Biochemist: The target is a phytocyanin domain-containing protein from Lithospermum erythrorhizon: MANSAAKFMCMFLILSMSSQSLATEYLVGGSSGWSSPSVLIPWLSGKVFHLATFNCRIIVFKYLPALHTVAIVDLNSYNSCHLNVIIDLYASLTGETRITLTKTGLLHITSNIGLDCLLGLKIAIDVQV

The starting nanobody, numbered sequentially, is: QVQLAESGGGLVQAGGSLRLSCAASGRTIKGVSMGWFRQAPGKERDFVAGIENRDGSTYYADSVKGRFTITRDNYKNTLYLQMDSLKPEDTAVYYCKGFFFISGTGGSYWVWGQGTLVTVSS

A model of the two together, with the target as the first chain:
């Protein structure tokens, strides 16, 4: 129920174009997008990720269409890049993936296309209350 | 091993309608992220319409909203694009695209069709 309410609140804020003070977007990699570790490692430095409740918190991945996916995986899959456990998979046709942060704790995020994970296209974030 | 084959293109007058088909072979398209793209002469390949793998929701480029409808028939293993109220600017080669999971590895890849030409005359 909390996860559904948070997703609904984020969808409502986006559709209504309500006050952006109630919404936070974490644009992964900034202007360089969902890309190499040379972009992602500095981007992640110093960032704090908060649970979406009544404040809409969305992590945004931008990439060229068909070049990457966004896969939430377990720790073993994340470390080994043998993606045996994929918790959630986003295969955007437009090259934009938006995920509402609905659970606290560690999220391990990579791309399940080709050698993406092995080449370091991955981040781990800790979602805090 | 997965192949996508588009059909249904042709010449049509402005205001007319066409229905494109994308027949998939080798794998089921049930639960597969799929969509249509188009490429006009001298232009880049642009997104037209898609179906999400997660919940089957559909979405459209602004230029085709209200005129085009994407649907999927899992029994025929075919993706469709119904194109109504066609305009000359809809003239392009239309491509089907699908995202396919590689069994046993957790990896995936995209597959393109070969394209079908749609020409809309004034």
């Amino acid at each position: 129920m909390a996860n559904s309410a948070a997703k609904f609140m984020c969808m409502f804020l986006i559709l209504s174009m309500s006050s952006q003070s109630l919404a936070t977007e974490y644009l992964v990699g900034g202007s360089s997008g969902w890309s190499s570790p040379s972009v992602l490692i500095p981007w992640l430095s110093g960032k704090v990720f908060h649970l979406a409740t009544f404040n809409c918190r969305i992590i945004v991945f931008k990439y060229l269409p068909a070049l990457h996916t966004v896969a939430i995986v377990d720790l073993n899959s994340y470390n080994s890049c043998h993606l045996n456990v994929i918790i959630d998979l986003y295969a955007s046709l437009t090259g934009e993936t938006r995920i509402t942060l609905t659970k606290t704790g560690l999220l391990h995020i990579t791309s399940n296309i080709g050698l993406d994970c092995l080449l370091g296209l991955k981040i781990a974030i800790d979602v805090q209350v | 091993q997965v192949q996508l084959a588009e059909s249904g293109g042709g010449l049509v007058q402005a205001g007319g309608s066409l229905r494109l088909s994308c027949a998939a072979s080798g794998r089921t398209i049930k639960g597969v992220s799929m969509g249509w793209f188009r490429q006009a002469p001298g232009k880049e390949r642009d997104f037209v319409a898609g179906i999400e793998n997660r919940d089957g929701s559909t979405y459209y480029a602004d230029s085709v909203k209200g005129r085009f409808t994407i649907t999927r028939d899992n029994y025929k293993n075919t993706l469709y694009l119904q194109m109504d109220s066609l305009k000359p600017e809809d003239t392009a080669v239309y491509y089907c695209k699908g995202f396919f999971f590689i069994s046993g590895t957790g990896g995936s890849y995209w597959v393109w069709g070969q394209g079908t030409l749609v020409t809309v005359s004034s």

Structural biologist: All structures and binding changes here are computed predictions, not experimental observations.

Biochemist: What does asparagine in place of the binder's Gly107 do? That CDR3 glycine only grazes target Asn112.

Structural biologist: It is expected to help, and we keep it. The new amide hydrogen-bonds to the target backbone at Asn112 and Gly114, probably anchoring the loop as glycine cannot. Binder Phe101 also picks up target Leu89.

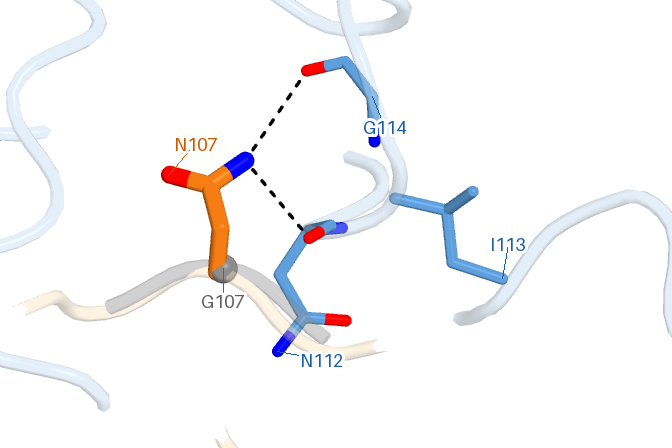
Asparagine (orange) in place of Gly107 (gray), with target Asn112, Ile113 and Gly114 (blue). Here and below, any dashes link polar atoms that lie close in one sampled model; the text follows the consensus of the predictions, so the two can differ.

Biochemist: And phenylalanine in place of Arg54, in CDR2? The arginine forms a salt bridge with target Asp88 and rests against Tyr90.

Structural biologist: That is expected to hurt badly, with no reliable binding arrangement emerging. A ring could lie against tyrosine, but cannot supply the charge that Asp88 seems to favor.

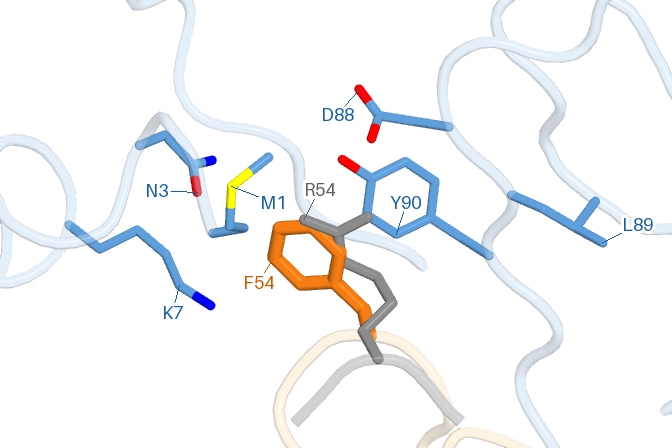
Phenylalanine in place of Arg54, near target Asp88, Leu89 and Tyr90.

Biochemist: What about tyrosine in place of Ser33 and leucine in place of Met34? In CDR1, the serine touches target Ala91 and hydrogen-bonds to its backbone, while the methionine brushes Leu93.

Structural biologist: The pair is expected to hurt greatly, leaving the complex uncertain. Tyrosine may be too large here, though the leucine could contribute.

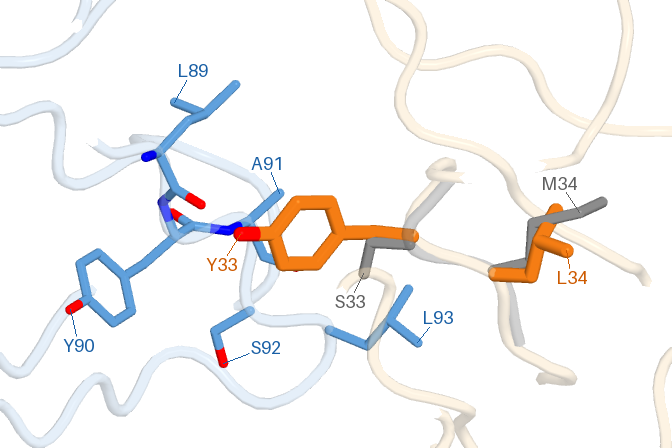
Tyrosine and leucine in place of Ser33 and Met34, overlaid on the earlier pose beside target Leu89 to Leu93.

Biochemist: Lysine in place of Ser108? This CDR3 serine hydrogen-bonds to target Asn112, including backbone to backbone.

Structural biologist: Expect it to hurt severely; the nanobody finds no convincing position. A long, charged side chain probably disrupts that close pairing.

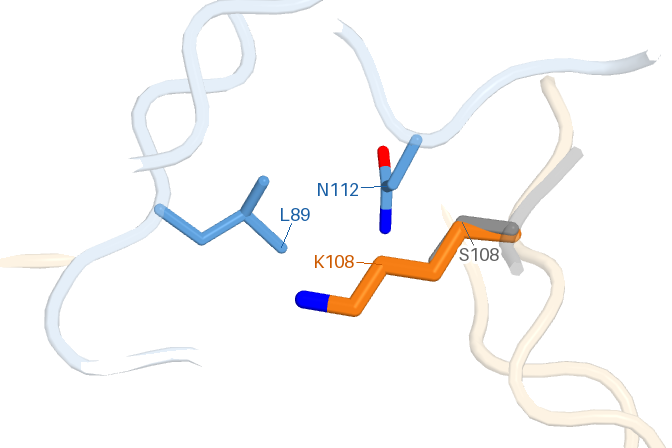
Lysine in place of Ser108, overlaid on the earlier pose near target Leu89 and Asn112.

Biochemist: Take alanine in place of Ser33, at target Ala91, with arginine in place of Ser103, which has no lasting target contact.

Structural biologist: Together they are expected to help, and both join Asn107 in the best design so far. Ala33 still touches Ala91, so the serine's hydrogen bond looks dispensable. Arg103 makes no stable contact, and the contacts leave the gain unexplained.

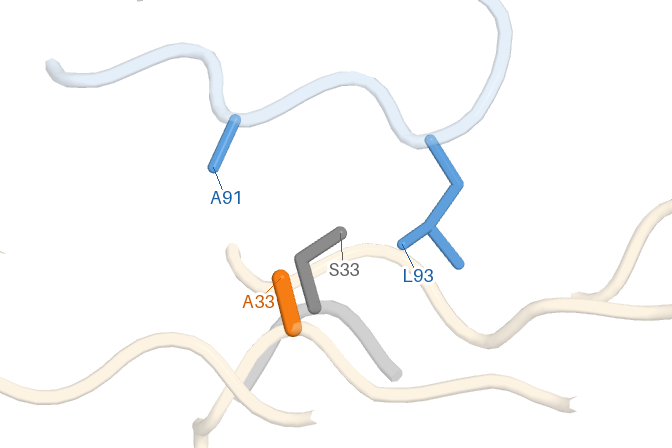
Alanine in place of Ser33, with target Ala91 and Leu93.

Biochemist: How about arginine in place of both Gly35, a CDR1 residue skimming target Leu93, and Ser108, the partner of Asn112?

Structural biologist: This variant is expected to hurt considerably and has no dependable fit. Arg108 may repeat the lysine's problem, and Arg35 could crowd the leucine.

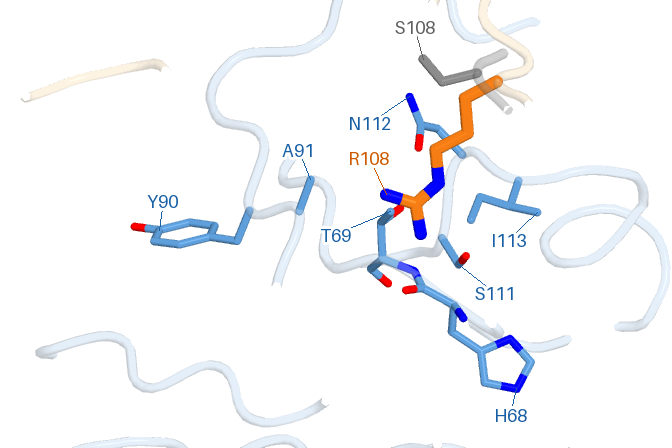
Arginine in place of Ser108, overlaid on the earlier pose near target Thr69, Asn112 and Ile113.

Biochemist: Consider tyrosine in place of Gly35, glutamine in place of Asn53 and arginine in place of Trp110. CDR2's Asn53 hydrogen-bonds to the target backbone at Leu89 and Ala91; CDR3's Trp110 lies against Ala66, Ala91 and Leu93.

Structural biologist: They are expected to hurt a great deal, yielding no trustworthy complex. Swapping a broad ring for a charge on that nonpolar patch is one plausible cause among three.

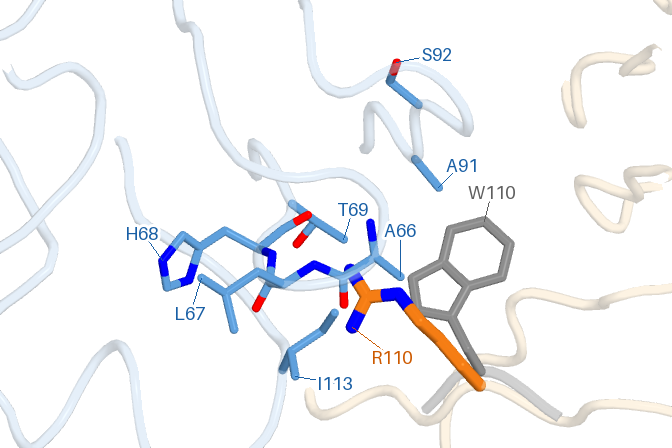
Arginine in place of Trp110, overlaid on the earlier pose near target Ala66, Ala91 and Ile113.

Biochemist: Suppose we have tyrosine in place of Arg54, and leucine in place of both Gly106 and Trp110. Gly106, in CDR3, hydrogen-bonds through its backbone to target Asn112.

Structural biologist: The combination is expected to hurt sharply, and the docking is unresolved. It removes the charge facing Asp88, the glycine's flexibility and the tryptophan's breadth; any could matter.

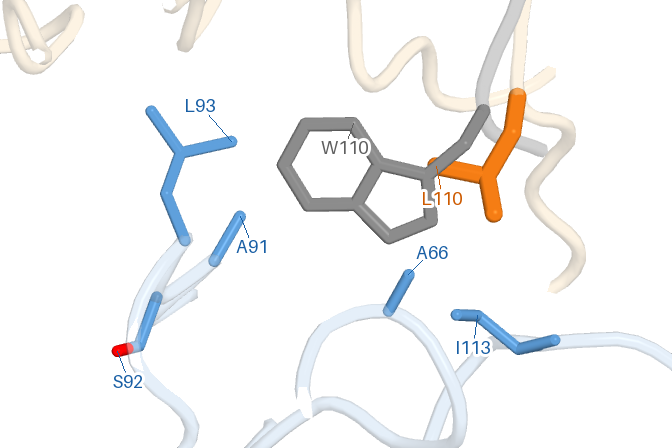
Leucine in place of Trp110, overlaid on the earlier pose near target Ala66, Ala91 and Leu93.

Biochemist: Just leucine in place of Gly50, a CDR2 residue in slight contact with target Leu93?

Structural biologist: Alone, it is expected to hurt heavily, with no credible pose. The glycine probably leaves room for Leu93, so even a matching hydrophobic side chain gets in the way.

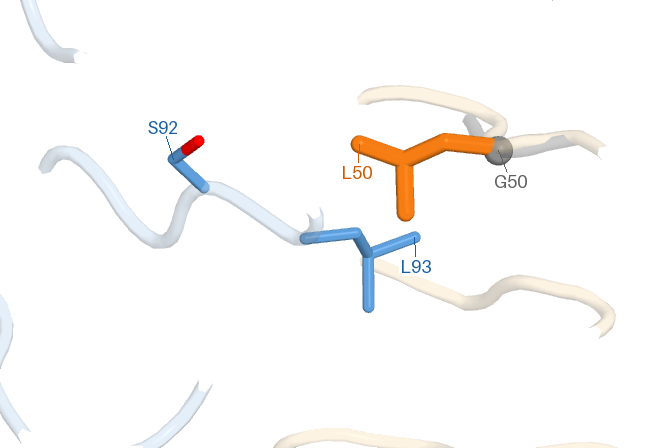
Leucine in place of Gly50, overlaid on the earlier pose beside target Ser92 and Leu93.

Biochemist: What of phenylalanine in place of Tyr59, lysine in place of Gly106 and valine in place of Ser108? CDR2's Tyr59 touches target Leu93 and Thr94 and hydrogen-bonds to Leu93's backbone; the others hold Asn112.

Structural biologist: These are expected to hurt markedly, and no clear arrangement forms. Two hydroxyls disappear, but Ser108 has already proved sensitive, so Phe59 need not be responsible.

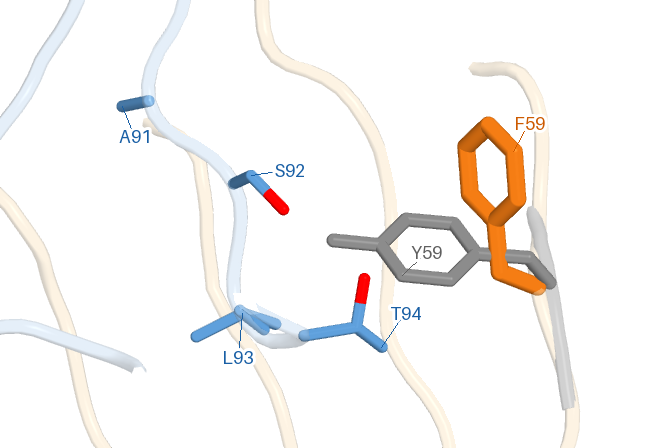
Phenylalanine in place of Tyr59, overlaid on the earlier pose beside target Leu93 and Thr94.

Biochemist: And valine in place of Ile51 with glutamine in place of Phe99? CDR2's Ile51 grazes target Leu93, while CDR3's Phe99 meets Thr69, Ala91 and Ile113.

Structural biologist: That is expected to hurt, though less drastically. Val51 makes no lasting contact, and Gln99 retains only Ile113. Binder Gly106 and Asn107 gain hydrogen bonds around target Leu83, but Asn107 loses Gly114 and Trp110 loses Ala91. CDR3 seems to shift unfavorably.

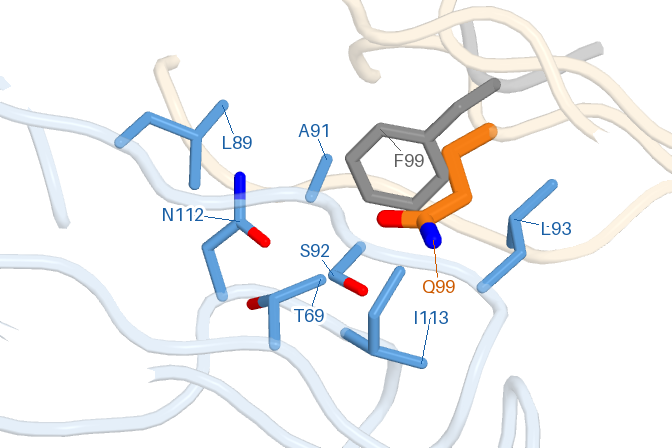
Glutamine in place of Phe99, near target Thr69, Ala91 and Ile113.

Biochemist: How do proline in place of Val32, asparagine in place of that same Phe99 and glutamate in place of Tyr109 fare? Neither CDR1's Val32 nor CDR3's Tyr109 touches the target consistently.

Structural biologist: They are expected to help, and all carry forward. Pro32 settles against target Leu89, Tyr90 and Ala91, while Asn99 and Glu109 make only glancing contacts. Binder Lys97 and Trp110 gain hydrogen bonds to the backbone of Ala66 and His68, respectively, and Trp110 reaches Leu67. These gains may outweigh the hydrogen bonds that Asn53 and Tyr59 lose. Position 99 apparently can do without a ring.

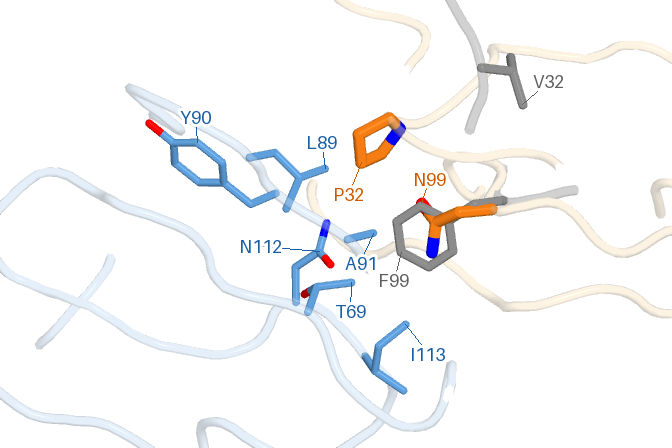
Asparagine and proline in place of Phe99 and Val32, near target Thr69, Leu89 to Ala91 and Ile113.

Biochemist: From there, lysine in place of Arg54 and arginine in place of Ser108? Arg54 now just leans on target Tyr90; Ser108 still pairs with Asn112.

Structural biologist: Both together are expected to hurt badly, leaving the placement in doubt. Lysine preserves the charge at 54, but a long side chain at 108 might suffice to spoil the fit.

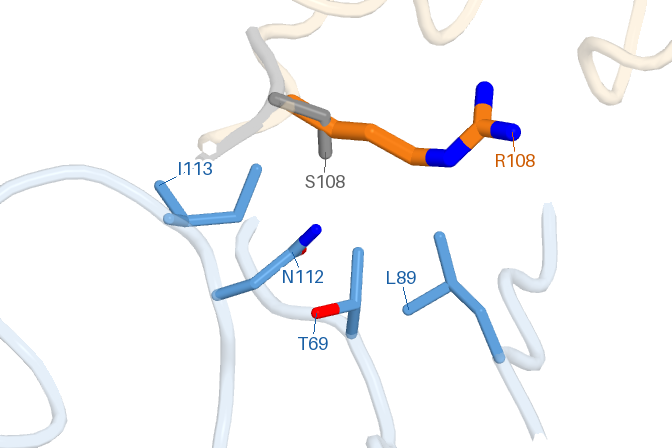
Arginine in place of Ser108, overlaid on the earlier pose near target Leu89, Asn112 and Ile113.

Biochemist: Then aspartate in place of Gly35, lysine in place of Arg54 and tyrosine in place of Gly106, at target Leu93, Tyr90 and Asn112 respectively?

Structural biologist: Expect them to hurt greatly, with no settled complex. A carboxylate beside leucine and a bulky residue in the CDR3 loop are both suspects, so lysine's own effect remains unknown.

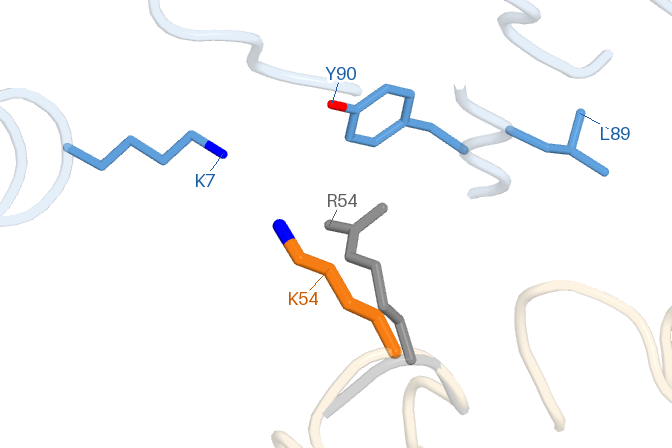
Lysine in place of Arg54, overlaid on the earlier pose near target Lys7, Leu89 and Tyr90.

Biochemist: What about methionine in place of Pro32, alanine in place of Arg54 and leucine in place of Trp110? The first two sit along target Leu89 to Ala91; the tryptophan spans Ala66 to His68, Ala91, Leu93 and Ile113.

Structural biologist: This set is expected to hurt severely and gives no reliable pose. Leucine lacks the ring's area and hydrogen-bond donor, a likely cost, although the other replacements may share the blame.

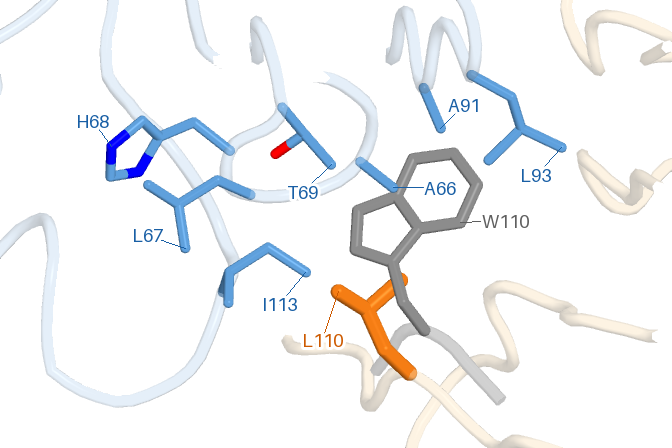
Leucine in place of Trp110, near target Ala66 to Thr69, Ala91, Leu93 and Ile113.

Biochemist: And phenylalanine in place of Pro32, aspartate in place of Gly35 and lysine in place of Arg54, all facing the target's Leu89 to Leu93 stretch?

Structural biologist: They are expected to hurt substantially; the binding mode is unclear. Asp35 and Lys54 have appeared together in another poor variant, so Phe32 cannot be singled out.

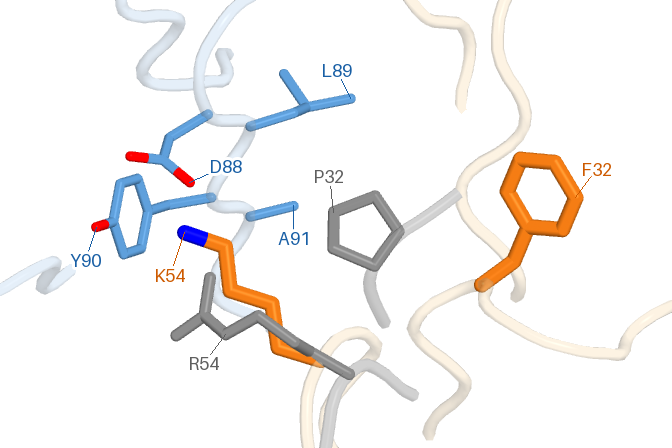
Phenylalanine and lysine in place of Pro32 and Arg54, overlaid on the earlier pose beside target Asp88 to Ala91.

Biochemist: What do glycine in place of Ile29, proline in place of Gly31 and tryptophan in place of Phe101 do? The two CDR1 residues have no regular target contact; CDR3's Phe101 rests on target Leu89.

Structural biologist: They are expected to help, and we keep them. The larger Trp101 covers both Ile86 and Leu89, a good hydrophobic match. Gly29 and Pro31 stay off the target but may reshape CDR1, so the credit cannot be divided. Binder Ala33 gains Leu93, Asn99 gains Ala91 and Trp110 gains Ser92, while Pro32 retains only Leu89.

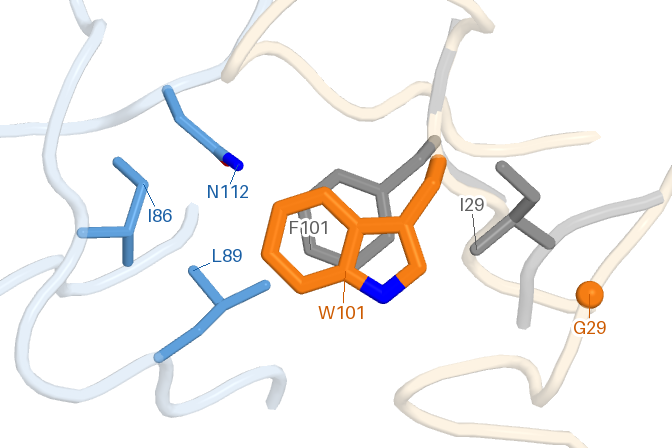
Tryptophan and glycine in place of Phe101 and Ile29, with target Ile86, Leu89 and Asn112.

Biochemist: Which design is best overall?

Structural biologist: That one, predicted to bind far better than the start, with a confidently modelled interface: QVQLAESGGGLVQAGGSLRLSCAASGRTGKPPAMGWFRQAPGKERDFVAGIENRDGSTYYADSVKGRFTITRDNYKNTLYLQMDSLKPEDTAVYYCKGNFWIRGTGNSEWVWGQGTLVTVSS

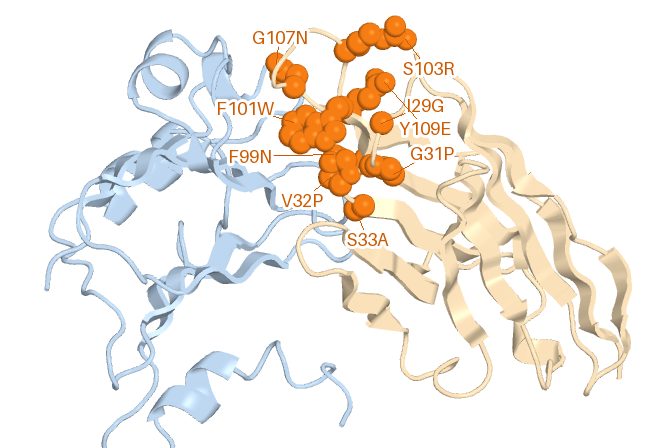
The final complex, with target pale blue, binder pale orange and changed side chains as orange spheres.

Biochemist: So what does this target want?

Structural biologist: The predictions favor broad aromatic cover of its nonpolar patches: binder Trp110 over Ala66, Leu67, Ala91, Leu93 and Ile113, Trp101 over Ile86 and Leu89, and framework Phe37 and Phe47 against Leu93. Compact Pro32, Ala33 and Asn99 fit along Leu89 to Leu93.

They also favor polar anchors. Binder Arg54 pairs with Asp88 again in the final design and hydrogen-bonds to Tyr90, and Lys97 holds Ala66's backbone. Gly106, Asn107 and Ser108 fasten onto Asn112, with Asn107 also reaching Gly114.

The clearest things to avoid are bulk at 50, a long charged side chain at 108 and an aromatic ring at 54. Enlarging 33, 35 or 106, or replacing Trp110, also looks unfavorable, though that evidence comes only from combined replacements.